# Substitutions in a nanobody against an HTH deoR-type domain-containing protein

The target was an HTH deoR-type domain-containing protein from Bacillales.

Target sequence: MLPKERRRWIELEIMNQGKVDIEKLSKQLNVSAMTIRRDLAELEKEGKVVRIYGGAIYPKSLIQETPYIEKKGKNIRQKKAIARRALEFIPKRANIILDSGTTTMEMAKLLKDREDLTIITNDIKIAAKLTESRLKLIVTGGELQNNVGTLYGWPTQEFLKNIHADIFFLGAHAVDIESGVTAPTFEKSFIKRLMIQAAETTWLLADSSKFNQKAFSFVCDLSILEGIITDSGLSKEEKNRYEDYVTICSVYGD

Starting nanobody, numbered sequentially along the chain: QVQLVESGGGMVQPGGSLRLSCAASGFRSRSNEMHWVRRAPGKGPEWVSTIRGFEDKKSYADSVEGRFTISRDNAKNTLYLQMNSLKPEDTALYYCAKPNAFGRRGELEYWGQGTQVTVSS

Computed backbone of the complex, before any changes:
């Protein structure tokens, strides 16, 4: 069993049982207790578990908003792979809504040399990346959320109600089978819902660390997504569980 | 105006075949997921089949698996149900349905008027 597969197995077990024991996991997975401790440490870094004496428990905290600079460097290889895969679903001359976020920023970097697209975004960092491109670029306007770099508020909402796009690339803070896609604030979830309403189809872009997570405010059920583009970090078992509710497009390799 | 319109029903003998169609129109944001549901006389709704995702992943109720095939043409916004080896117990009003984009999991918001399928000798 590969280390990533082992860690996903542990994550699924803790999600199903509420807690795990190092000694039991060591026996079940035929690895040392030290190996299990390392796995739990990695899962804790990802927010997937809370370590306790002798094991770990399922985290109870909702996902919170974090500053852009703190997210920028996390899971960069996975975000680049997800972005590259997402390009394959873009029709020629499409009108595209890019959600705010670090994964959609990686898409923007790959799209900057195109000439045939219209890009709509509420992320000022994406807008800045594309200012010298040949793309038609539309920025929603609105109030700026400092340190996150997204536009929100009444002007953003009014703009989004009056447009139509071919595809929306939704960024995720959290995705879960029961809770669907969730966001840290009312303002963000409402804007994401308006973007979903404006587009013919919606793709969710989420690295594997966003799975089995919940945030404050409901965005949408998984059934409305064309698919989720993610990295190879989901175990076969977890991918199968999600596949009952939504199509998962896993990207492999670098 | 959002609309789902079923067609292709009719009377057929046991062992026969029918192909149902569902034309969808007026949706601003498309749910990727579509369903066939049937309602036999005096019974509640029974899920028949689902298609979803960019790869058209398909699923079927045990009672129809191997006999029915769901498909769709996304360019024409049309859902199909090919029904083979029909049995008298397949007699029902057949609906296509779509979920609410912002509803709870399992909620189907949009329904057509249905098309009748009758299997009898």
């Amino acid at each position: 069993m590969l280390p990533k597969e082992r860690r996903r197995w542990i994550e699924l077990e803790i999600m199903n049982q509420g807690k795990v024991d190092i000694e039991k996991l060591s026996k079940q997975l035929n690895v040392s207790a030290m190996t299990i401790r390392r796995d739990l440490a990695e899962l804790e870094k990802e927010g997937k578990v809370v370590r306790i004496y002798g094991g770990a428990i399922y985290p109870k905290s909702l996902i919170q908003e974090t500053p852009y600079i703190e997210k920028k460097g996390k899971n960069i290889r996975q975000k680049k792979a997800i972005a590259r895969r997402a390009l394959e679903f873009i029709p020629k001359r499409a009108n595209i809504i890019l959600d705010s976020g670090t994964t959609t920023m990686e898409m923007a970097k790959l799209l900057k040399d195109r000439e045939d697209l219209t890009i709509i975004t509420n992320d000022i960092k994406i807008a800045a990346k594309l200012t010298e491109s040949r793309l038609k670029l539309i920025v929603t306007g609105g109030e700026l959320q400092n340190n996150v770099g997204t536009l929100y508020g009444w002007p953003t909402q009014e703009f989004l109600k009056n447009i139509h796009a071919d595809i929306f690339f939704l960024g995720a803070h959290a995705v879960d089978i029961e809770s669907g896609v969730t966001a840290p604030t009312f303002e963000k979830s409402f804007i994401k819902r308006l973007m979903i309403q404006a587009a013919e189809t919606t793709w969710l872009l989420a690295d594997s660390s966003k799975f089995n997570q919940k945030a404050f405010s409901f965005v949408c059920d998984l059934s409305i997504l064309e698919g989720i583009i993610t990295d190879s970090g989901l175990s076969k078992e977890e991918k199968n569980r999600y596949e009952d509710y939504v199509t998962i497009c896993s990207v492999y390799g670098d | 105006q959002v609309q789902l319109v079923e067609s292709g029903g009719g009377m057929v003998q046991p062992g026969g075949s029918l192909r149902l169609s569902c034309a969808a129109s007026g949706f601003r944001s498309r749910s990727n997921e579509m369903h066939w549901v049937r309602r036999a006389p005096g019974k509640g709704p029974e899920w028949v089949s689902t298609i979803r995702g960019f790869e058209d992943k398909k699923s079927y109720a045990d009672s129809v698996e191997g006999r029915f095939t769901i498909s769709r043409d996304n360019a024409k916004n049309t859902l199909y149900l090919q029904m083979n080896s029909l049995k008298p117990e397949d007699t029902a009003l057949y609906y296509c349905a779509k979920p609410n984009a912002f509803g709870r999991r399992g909620e189907l918001e949009y329904w057509g008027q249905g098309t009748q399928v009758t299997v009898s000798s």

All structures and binding changes described here were predicted by computation, and none was observed experimentally.

## Round 1: asparagine 100 to methionine

The binder's Asn100 sat in CDR3, with unknown contacts because the starting design could not be placed reliably on the target. Predicted affinity was lower with methionine, so the starting design stayed. The variant's placement was also uncertain, leaving the loss unexplained.

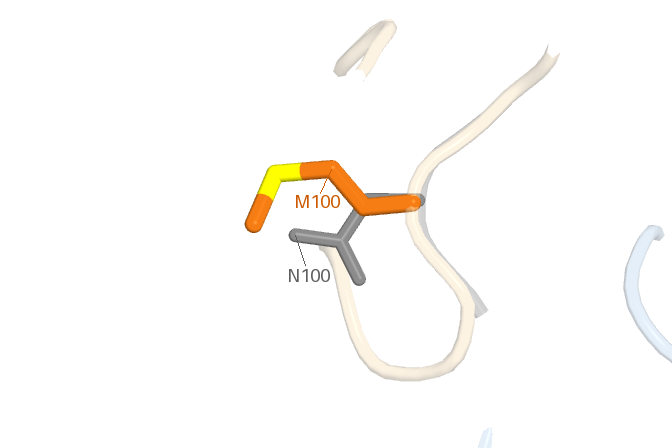
Asparagine 100 to methionine, with the old side chain gray and the new one orange; target residues, blue in close-ups, are too distant to appear here. In every panel, a dashed line is a polar contact in that particular model; the description keeps to bonds found in a majority of the models.

## Round 2: arginine 30 to histidine, arginine 105 to tryptophan

Neither Arg30 in CDR1 nor Arg105 in CDR3 had assignable partners. The pair was predicted to be deleterious and was dropped. No dependable complex emerged to suggest why.

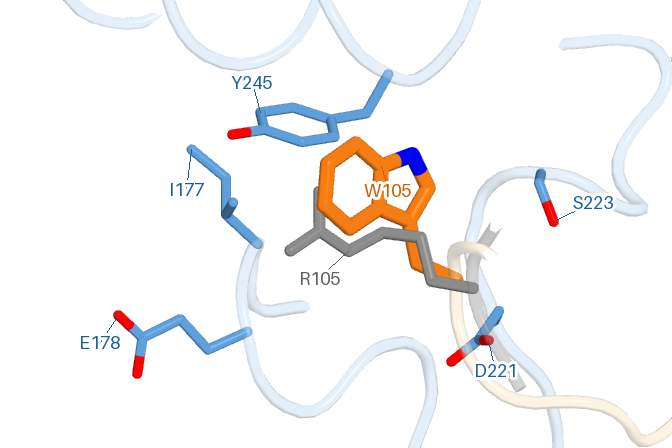
Arginine 105 to tryptophan, with target Ile177, Glu178 and Tyr245.

## Round 3: phenylalanine 54 to isoleucine, alanine 101 to leucine

The contacts of Phe54 in CDR2 and Ala101 in CDR3 were likewise unknown. This variant came out behind the starting design in the prediction and was discarded, again without a structural explanation.

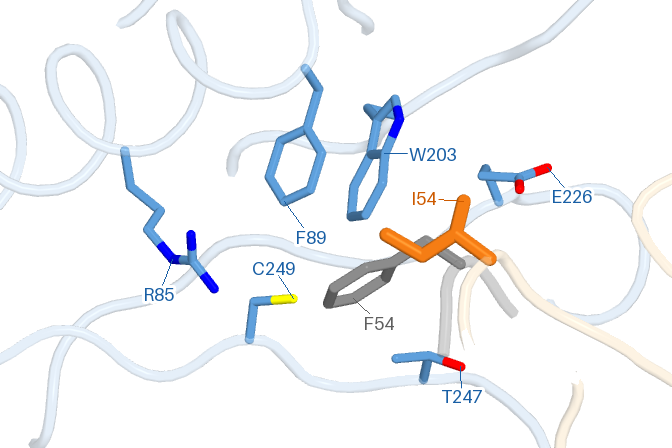
Phenylalanine 54 to isoleucine, with target Phe89, Trp203 and Glu226.

## Round 4: glycine 103 to serine

Gly103 lay in CDR3, with no established partner. Serine was predicted to improve binding and was carried forward. The nanobody now took up a credible position, although Ser103 only grazed target Phe218 and Asp221. Such light contact explained little; serine, being less flexible than glycine, may have steadied the loop.

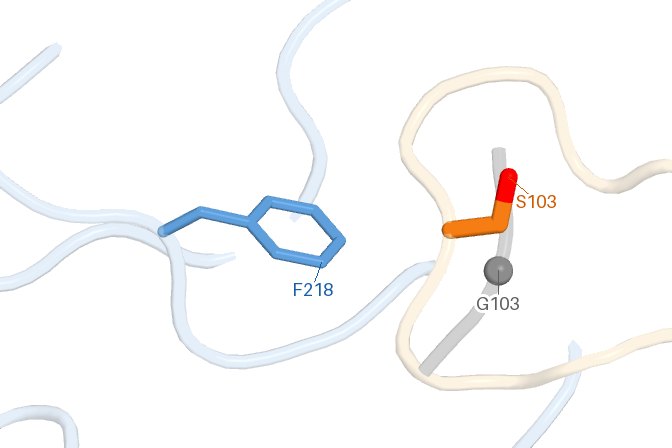
Glycine 103 to serine, beside target Phe218.

## Round 5: asparagine 32 to tryptophan, proline 99 to tyrosine

Asn32 in CDR1 lay against target Leu225 and Glu226 and hydrogen-bonded to the Leu225 backbone. Pro99 in CDR3 rested on target Ser223. The modelled interaction got much weaker, and neither substitution was kept. The variant had no reliable placement, perhaps because bulky rings could not fit where compact residues had met the target.

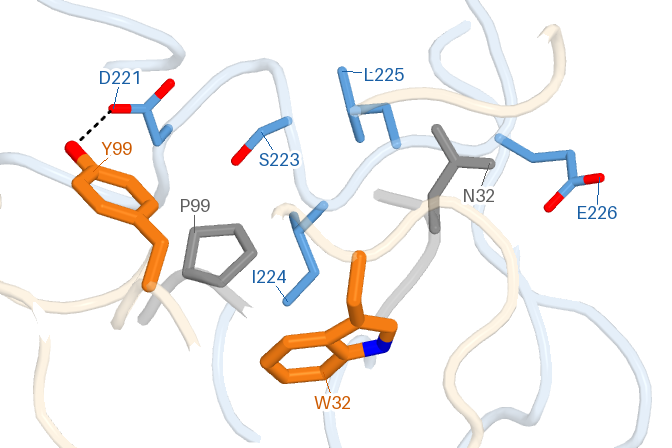
Asparagine 32 to tryptophan and proline 99 to tyrosine, with target Ser223, Leu225 and Glu226.

## Round 6: phenylalanine 54 to isoleucine, glutamate 55 to leucine, arginine 105 to lysine

Phe54 nestled among target Phe89, Trp203, Glu226, Thr247 and Cys249, sharing a backbone hydrogen bond with Glu226. Its CDR2 neighbour Glu55 brushed target Thr247, while Arg105 made no lasting contact. Predicted affinity was far lower, and the set was dropped. The complex became uncertain. Losing the aromatic ring was a plausible cause, though not an isolated one.

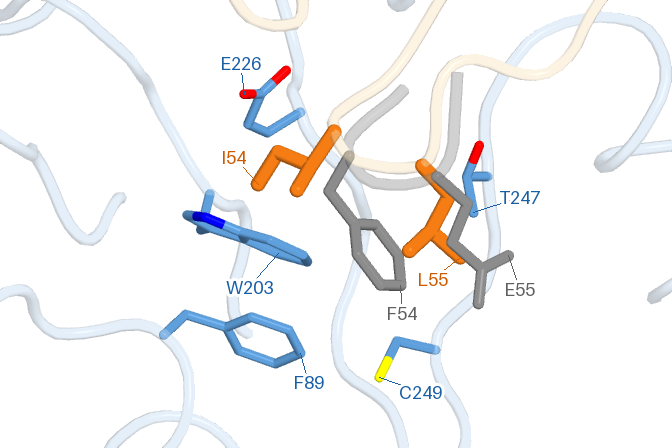
Phenylalanine 54 to isoleucine and glutamate 55 to leucine, overlaid on the earlier pose with target Phe89, Trp203 and Thr247.

## Round 7: arginine 28 to threonine, glutamate 33 to glycine, alanine 101 to leucine

In CDR1, Arg28 hydrogen-bonded to the backbone of target Lys161, and Glu33 rested on target Ser223. Ala101 touched target Ile224 and shared a backbone hydrogen bond with Asp221. Together the substitutions were predicted to impair binding, so none was retained.

Leu101 reached target Gln197, and binder Ser31 bonded to the target's Ile224 backbone, but Thr28 and Gly33 held no partners. Binder Arg30 and Asn32 also lost contacts, suggesting that a loosened CDR1 outweighed the gains.

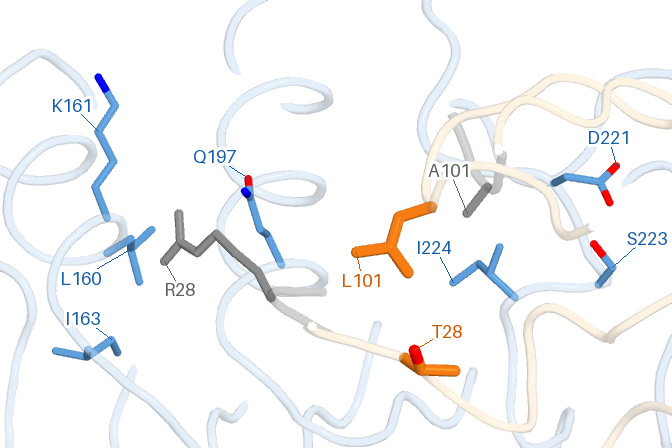
Alanine 101 to leucine and arginine 28 to threonine, with target Lys161, Gln197 and Asp221.

## Round 8: phenylalanine 54 to tyrosine, asparagine 100 to glycine, arginine 105 to lysine

Phe54 occupied the target patch around Phe89 and Trp203, whereas Asn100 and Arg105 had no stable partners. The combination was predicted to be beneficial, and all three substitutions joined Ser103 in the best design so far.

Tyr54 preserved the ring's packing and added a hydrogen bond from its backbone to target Glu226. Gly100 skimmed target Ile224. Lys105 lay against target Ile177, Glu178 and Tyr245, formed a salt bridge with Glu178, and bonded through its backbone to Asp221. These gains probably outweighed the loss of Ala101's packing and hydrogen bond and of Arg30's salt bridge to target Glu226, but no single substitution could be credited.

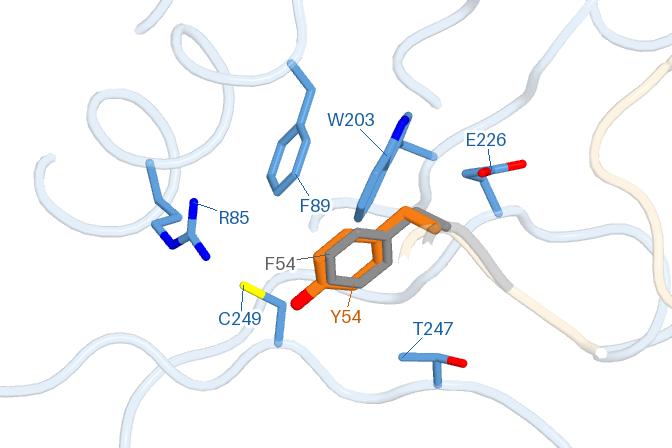
Phenylalanine 54 to tyrosine, with target Phe89, Trp203 and Glu226.

## Round 9: arginine 28 to asparagine, asparagine 32 to methionine, lysine 105 to tyrosine

Arg28 now hydrogen-bonded to target His164, Asn32 grazed target Ile224, and Lys105 paired with target Glu178. The variant came out far behind in the prediction and was set aside.

Asn28 bonded to the target's Gln197 backbone, Met32 packed against Ile224, and binder Phe27 gained target His164 and Ala198. Tyr105, however, scarcely reached target Glu178 and Asp221. Losing lysine's charge and packing was the likeliest cost.

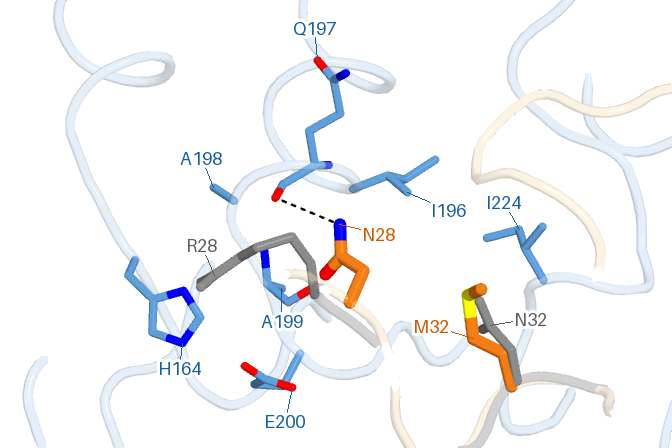
Arginine 28 to asparagine and asparagine 32 to methionine, with target His164, Gln197 and Ile224.

## Round 10: arginine 28 to leucine, arginine 52 to glycine, arginine 104 to glycine

Arg28 bonded to target His164, and Arg104 in CDR3 leaned on target Phe218. Arg52 in CDR2 lay along target Tyr245 and Val246 and hydrogen-bonded to the Asp244 backbone. Replacing all three was predicted to be strongly deleterious, so the arginines stayed. No convincing complex remained, possibly because so much packing, hydrogen bonding and positive charge disappeared together.

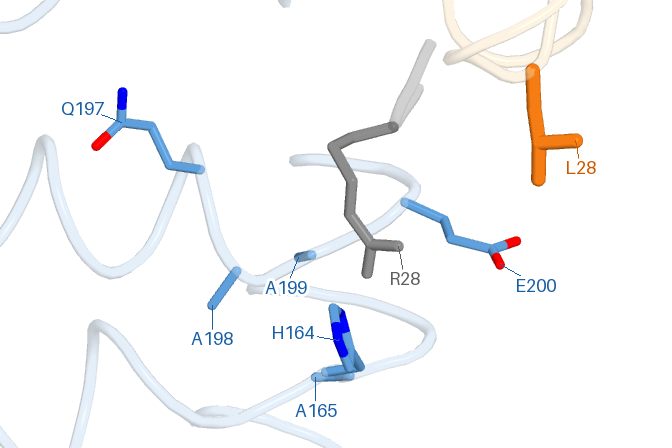
Arginine 28 to leucine, overlaid on the earlier pose with target His164, Gln197 and Glu200.

## Round 11: arginine 30 to asparagine, arginine 52 to serine

Arg30 formed a salt bridge with target Glu200, while Arg52 spanned target Asp244 to Val246. With the shorter residues, the modelled interaction got much weaker, and both were rejected.

Asn30 made only glancing contacts, and Ser52 none that lasted. Binder Tyr54 lost target Cys249, and binder Lys57 lost its salt bridge to target Glu243. Arginine's reach and charge may have helped seat both loops.

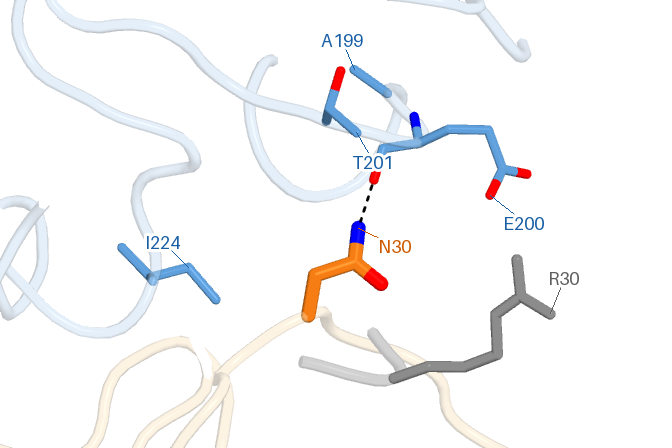
Arginine 30 to asparagine, with the old binder overlaid on the new pose near target Ala199, Glu200 and Thr201.

## Round 12: arginine 28 to asparagine, alanine 101 to leucine

Arg28 still bonded to target His164, while Ala101 only brushed target Cys220 and Ile224. Predicted affinity was higher, and both substitutions entered the best design so far.

Asn28 hydrogen-bonded to the backbone of target Gln197 and, through its own backbone, to Glu200. Leu101 packed against target Ile196 and Gln197, and binder Phe27 settled onto target His164, Ala198 and Ala199. The shorter asparagine may have let CDR1 approach while leucine added nonpolar contact. Each had appeared in losing combinations, so their value probably depended on the accompanying residues.

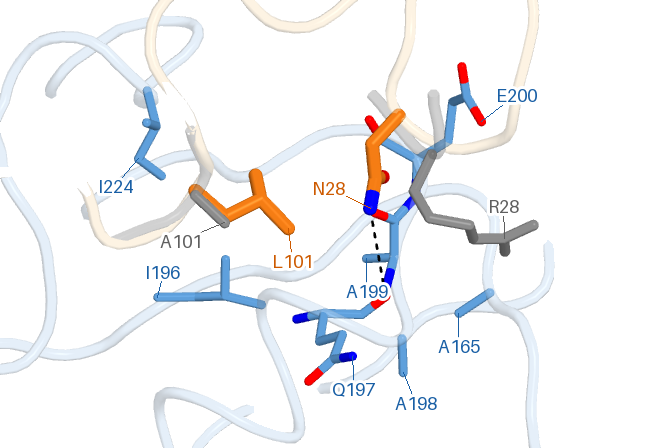
Arginine 28 to asparagine and alanine 101 to leucine, with target Ile196, Gln197 and Glu200.

## Round 13: tyrosine 54 to isoleucine, phenylalanine 102 to leucine

Tyr54 covered the target's Phe89 and Trp203 patch, and Phe102 in CDR3 lay against target Arg193 and Ile196. The pair was predicted to impair binding severely and was dropped.

Ile54 retained only target Glu226, and Leu102 only Arg193. Binder Phe27 lost its recent gains, although Arg52 added a bond to the target's Glu243 backbone. Branched side chains apparently could not cover the same surface as rings.

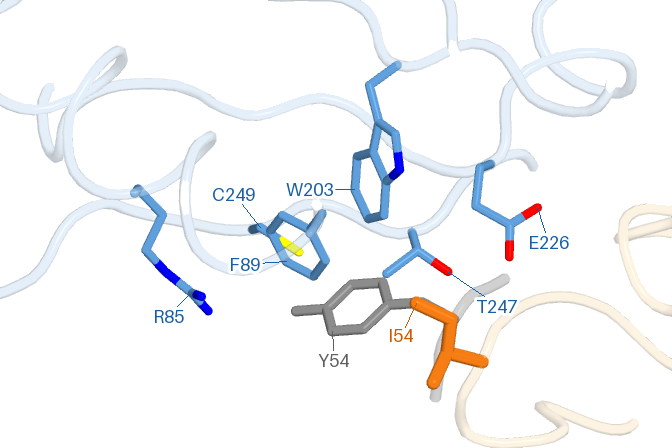
Tyrosine 54 to isoleucine, with target Phe89, Trp203 and Glu226.

## Round 14: glutamate 55 to leucine, phenylalanine 102 to leucine

Glu55 lightly touched target Thr247, while Phe102 contacted target Arg193 and Ile196. In the prediction this variant came out far behind, and it was not kept.

Leu55 remained peripheral, Leu102 again missed target Ile196, and Phe27 lost the same packing. Since Tyr54 was intact, suspicion fell on position 102, though removing Glu55's charge could also have mattered.

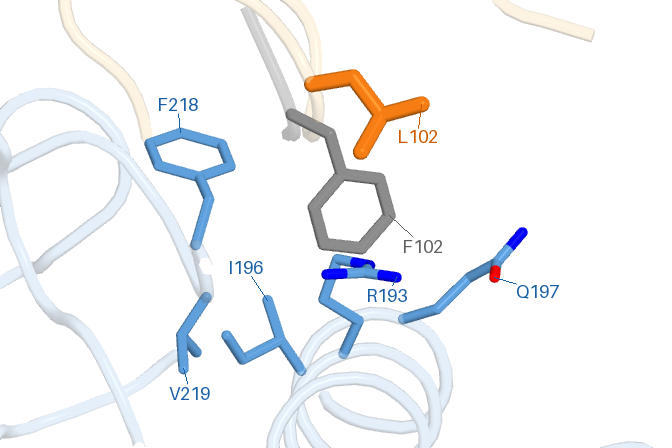
Phenylalanine 102 to leucine, with target Arg193 and Ile196.

## Round 15: glutamate 33 to glutamine, tyrosine 54 to isoleucine, glutamate 55 to leucine

Glu33 rested on target Ser223, Tyr54 occupied the aromatic patch, and Glu55 grazed target Thr247. Predicted affinity was lower, leaving the best design so far unchanged.

Gln33 preserved its contact, but Ile54 hardly reached target Glu226 and Leu55 had no stable partner. Phe27 and Arg52 changed contacts as in round 13. The vacated aromatic patch again offered a likely reason.

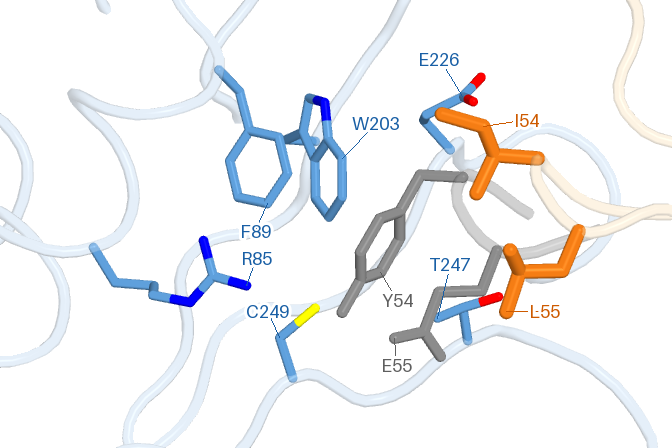
Tyrosine 54 to isoleucine and glutamate 55 to leucine, with target Phe89, Trp203 and Thr247.

## Round 16: phenylalanine 27 to histidine, asparagine 32 to aspartate, leucine 101 to valine

Phe27 in CDR1 covered target His164 and Ala198 to Glu200. Asn32 hydrogen-bonded to the backbones of target Ser223 and Leu225, and Leu101 met target Ile196 and Gln197. The modelled interaction got weaker, and the set was discarded.

His27 kept target His164, hydrogen-bonding to it and to the Gln197 backbone, but covered less surface. Asp32 merely packed against target Ile224, perhaps because its carboxylate could not donate hydrogen bonds. Val101 kept leucine's partners, yet Phe102 lost target Ile196, and Arg52 traded target Val246 for the Glu243 backbone. Several losses probably contributed.

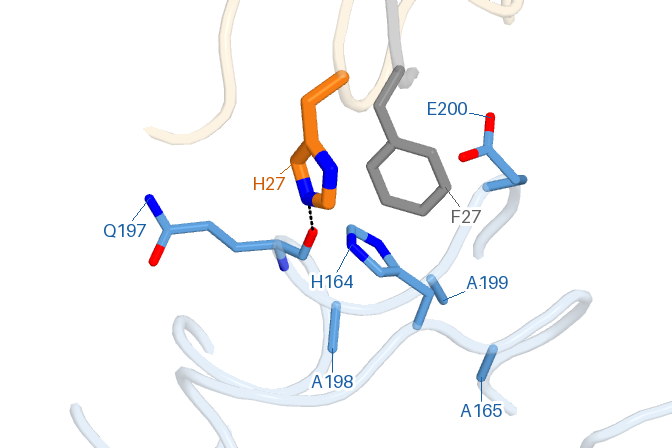
Phenylalanine 27 to histidine, with target His164, Gln197 and Ala198.

## The resulting design

The overall best design came from round 12 and carried Asn28, Tyr54, Gly100, Leu101, Ser103 and Lys105. Its predicted affinity was far higher than that of the start, with moderate confidence in the modelled interface.

Final sequence: QVQLVESGGGMVQPGGSLRLSCAASGFNSRSNEMHWVRRAPGKGPEWVSTIRGYEDKKSYADSVEGRFTISRDNAKNTLYLQMNSLKPEDTALYYCAKPGLFSRKGELEYWGQGTQVTVSS

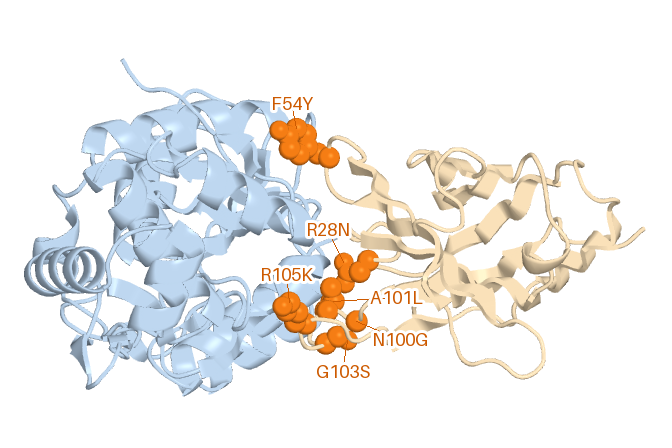
The whole final complex, with the target pale blue, the binder pale orange and side chains that differ from the start as orange spheres.

## What this target wants from a binder

The predictions favored aromatic rings at three binder positions: 54 against target Phe89 and Trp203, 102 against target Arg193 and Ile196, and 27 against target His164 and Ala198. Leucine at 101 extended the nonpolar contact with target Ile196.

They also favored long, positive side chains: Lys105 beside target Glu178, Arg52 along target Asp244 to Val246, and possibly Arg104 on target Phe218. Compact asparagines at binder positions 28 and 32 suited the target's exposed backbone. Serine at 103 was the only predicted gain isolated to one substitution, so the other preferences remained inferences from combinations.

The predictions disfavored combinations that put branched aliphatic residues at 54 or 102, shortened Arg52, placed an aromatic ring at 105, or replaced Asn32 with a bulky or acidic residue.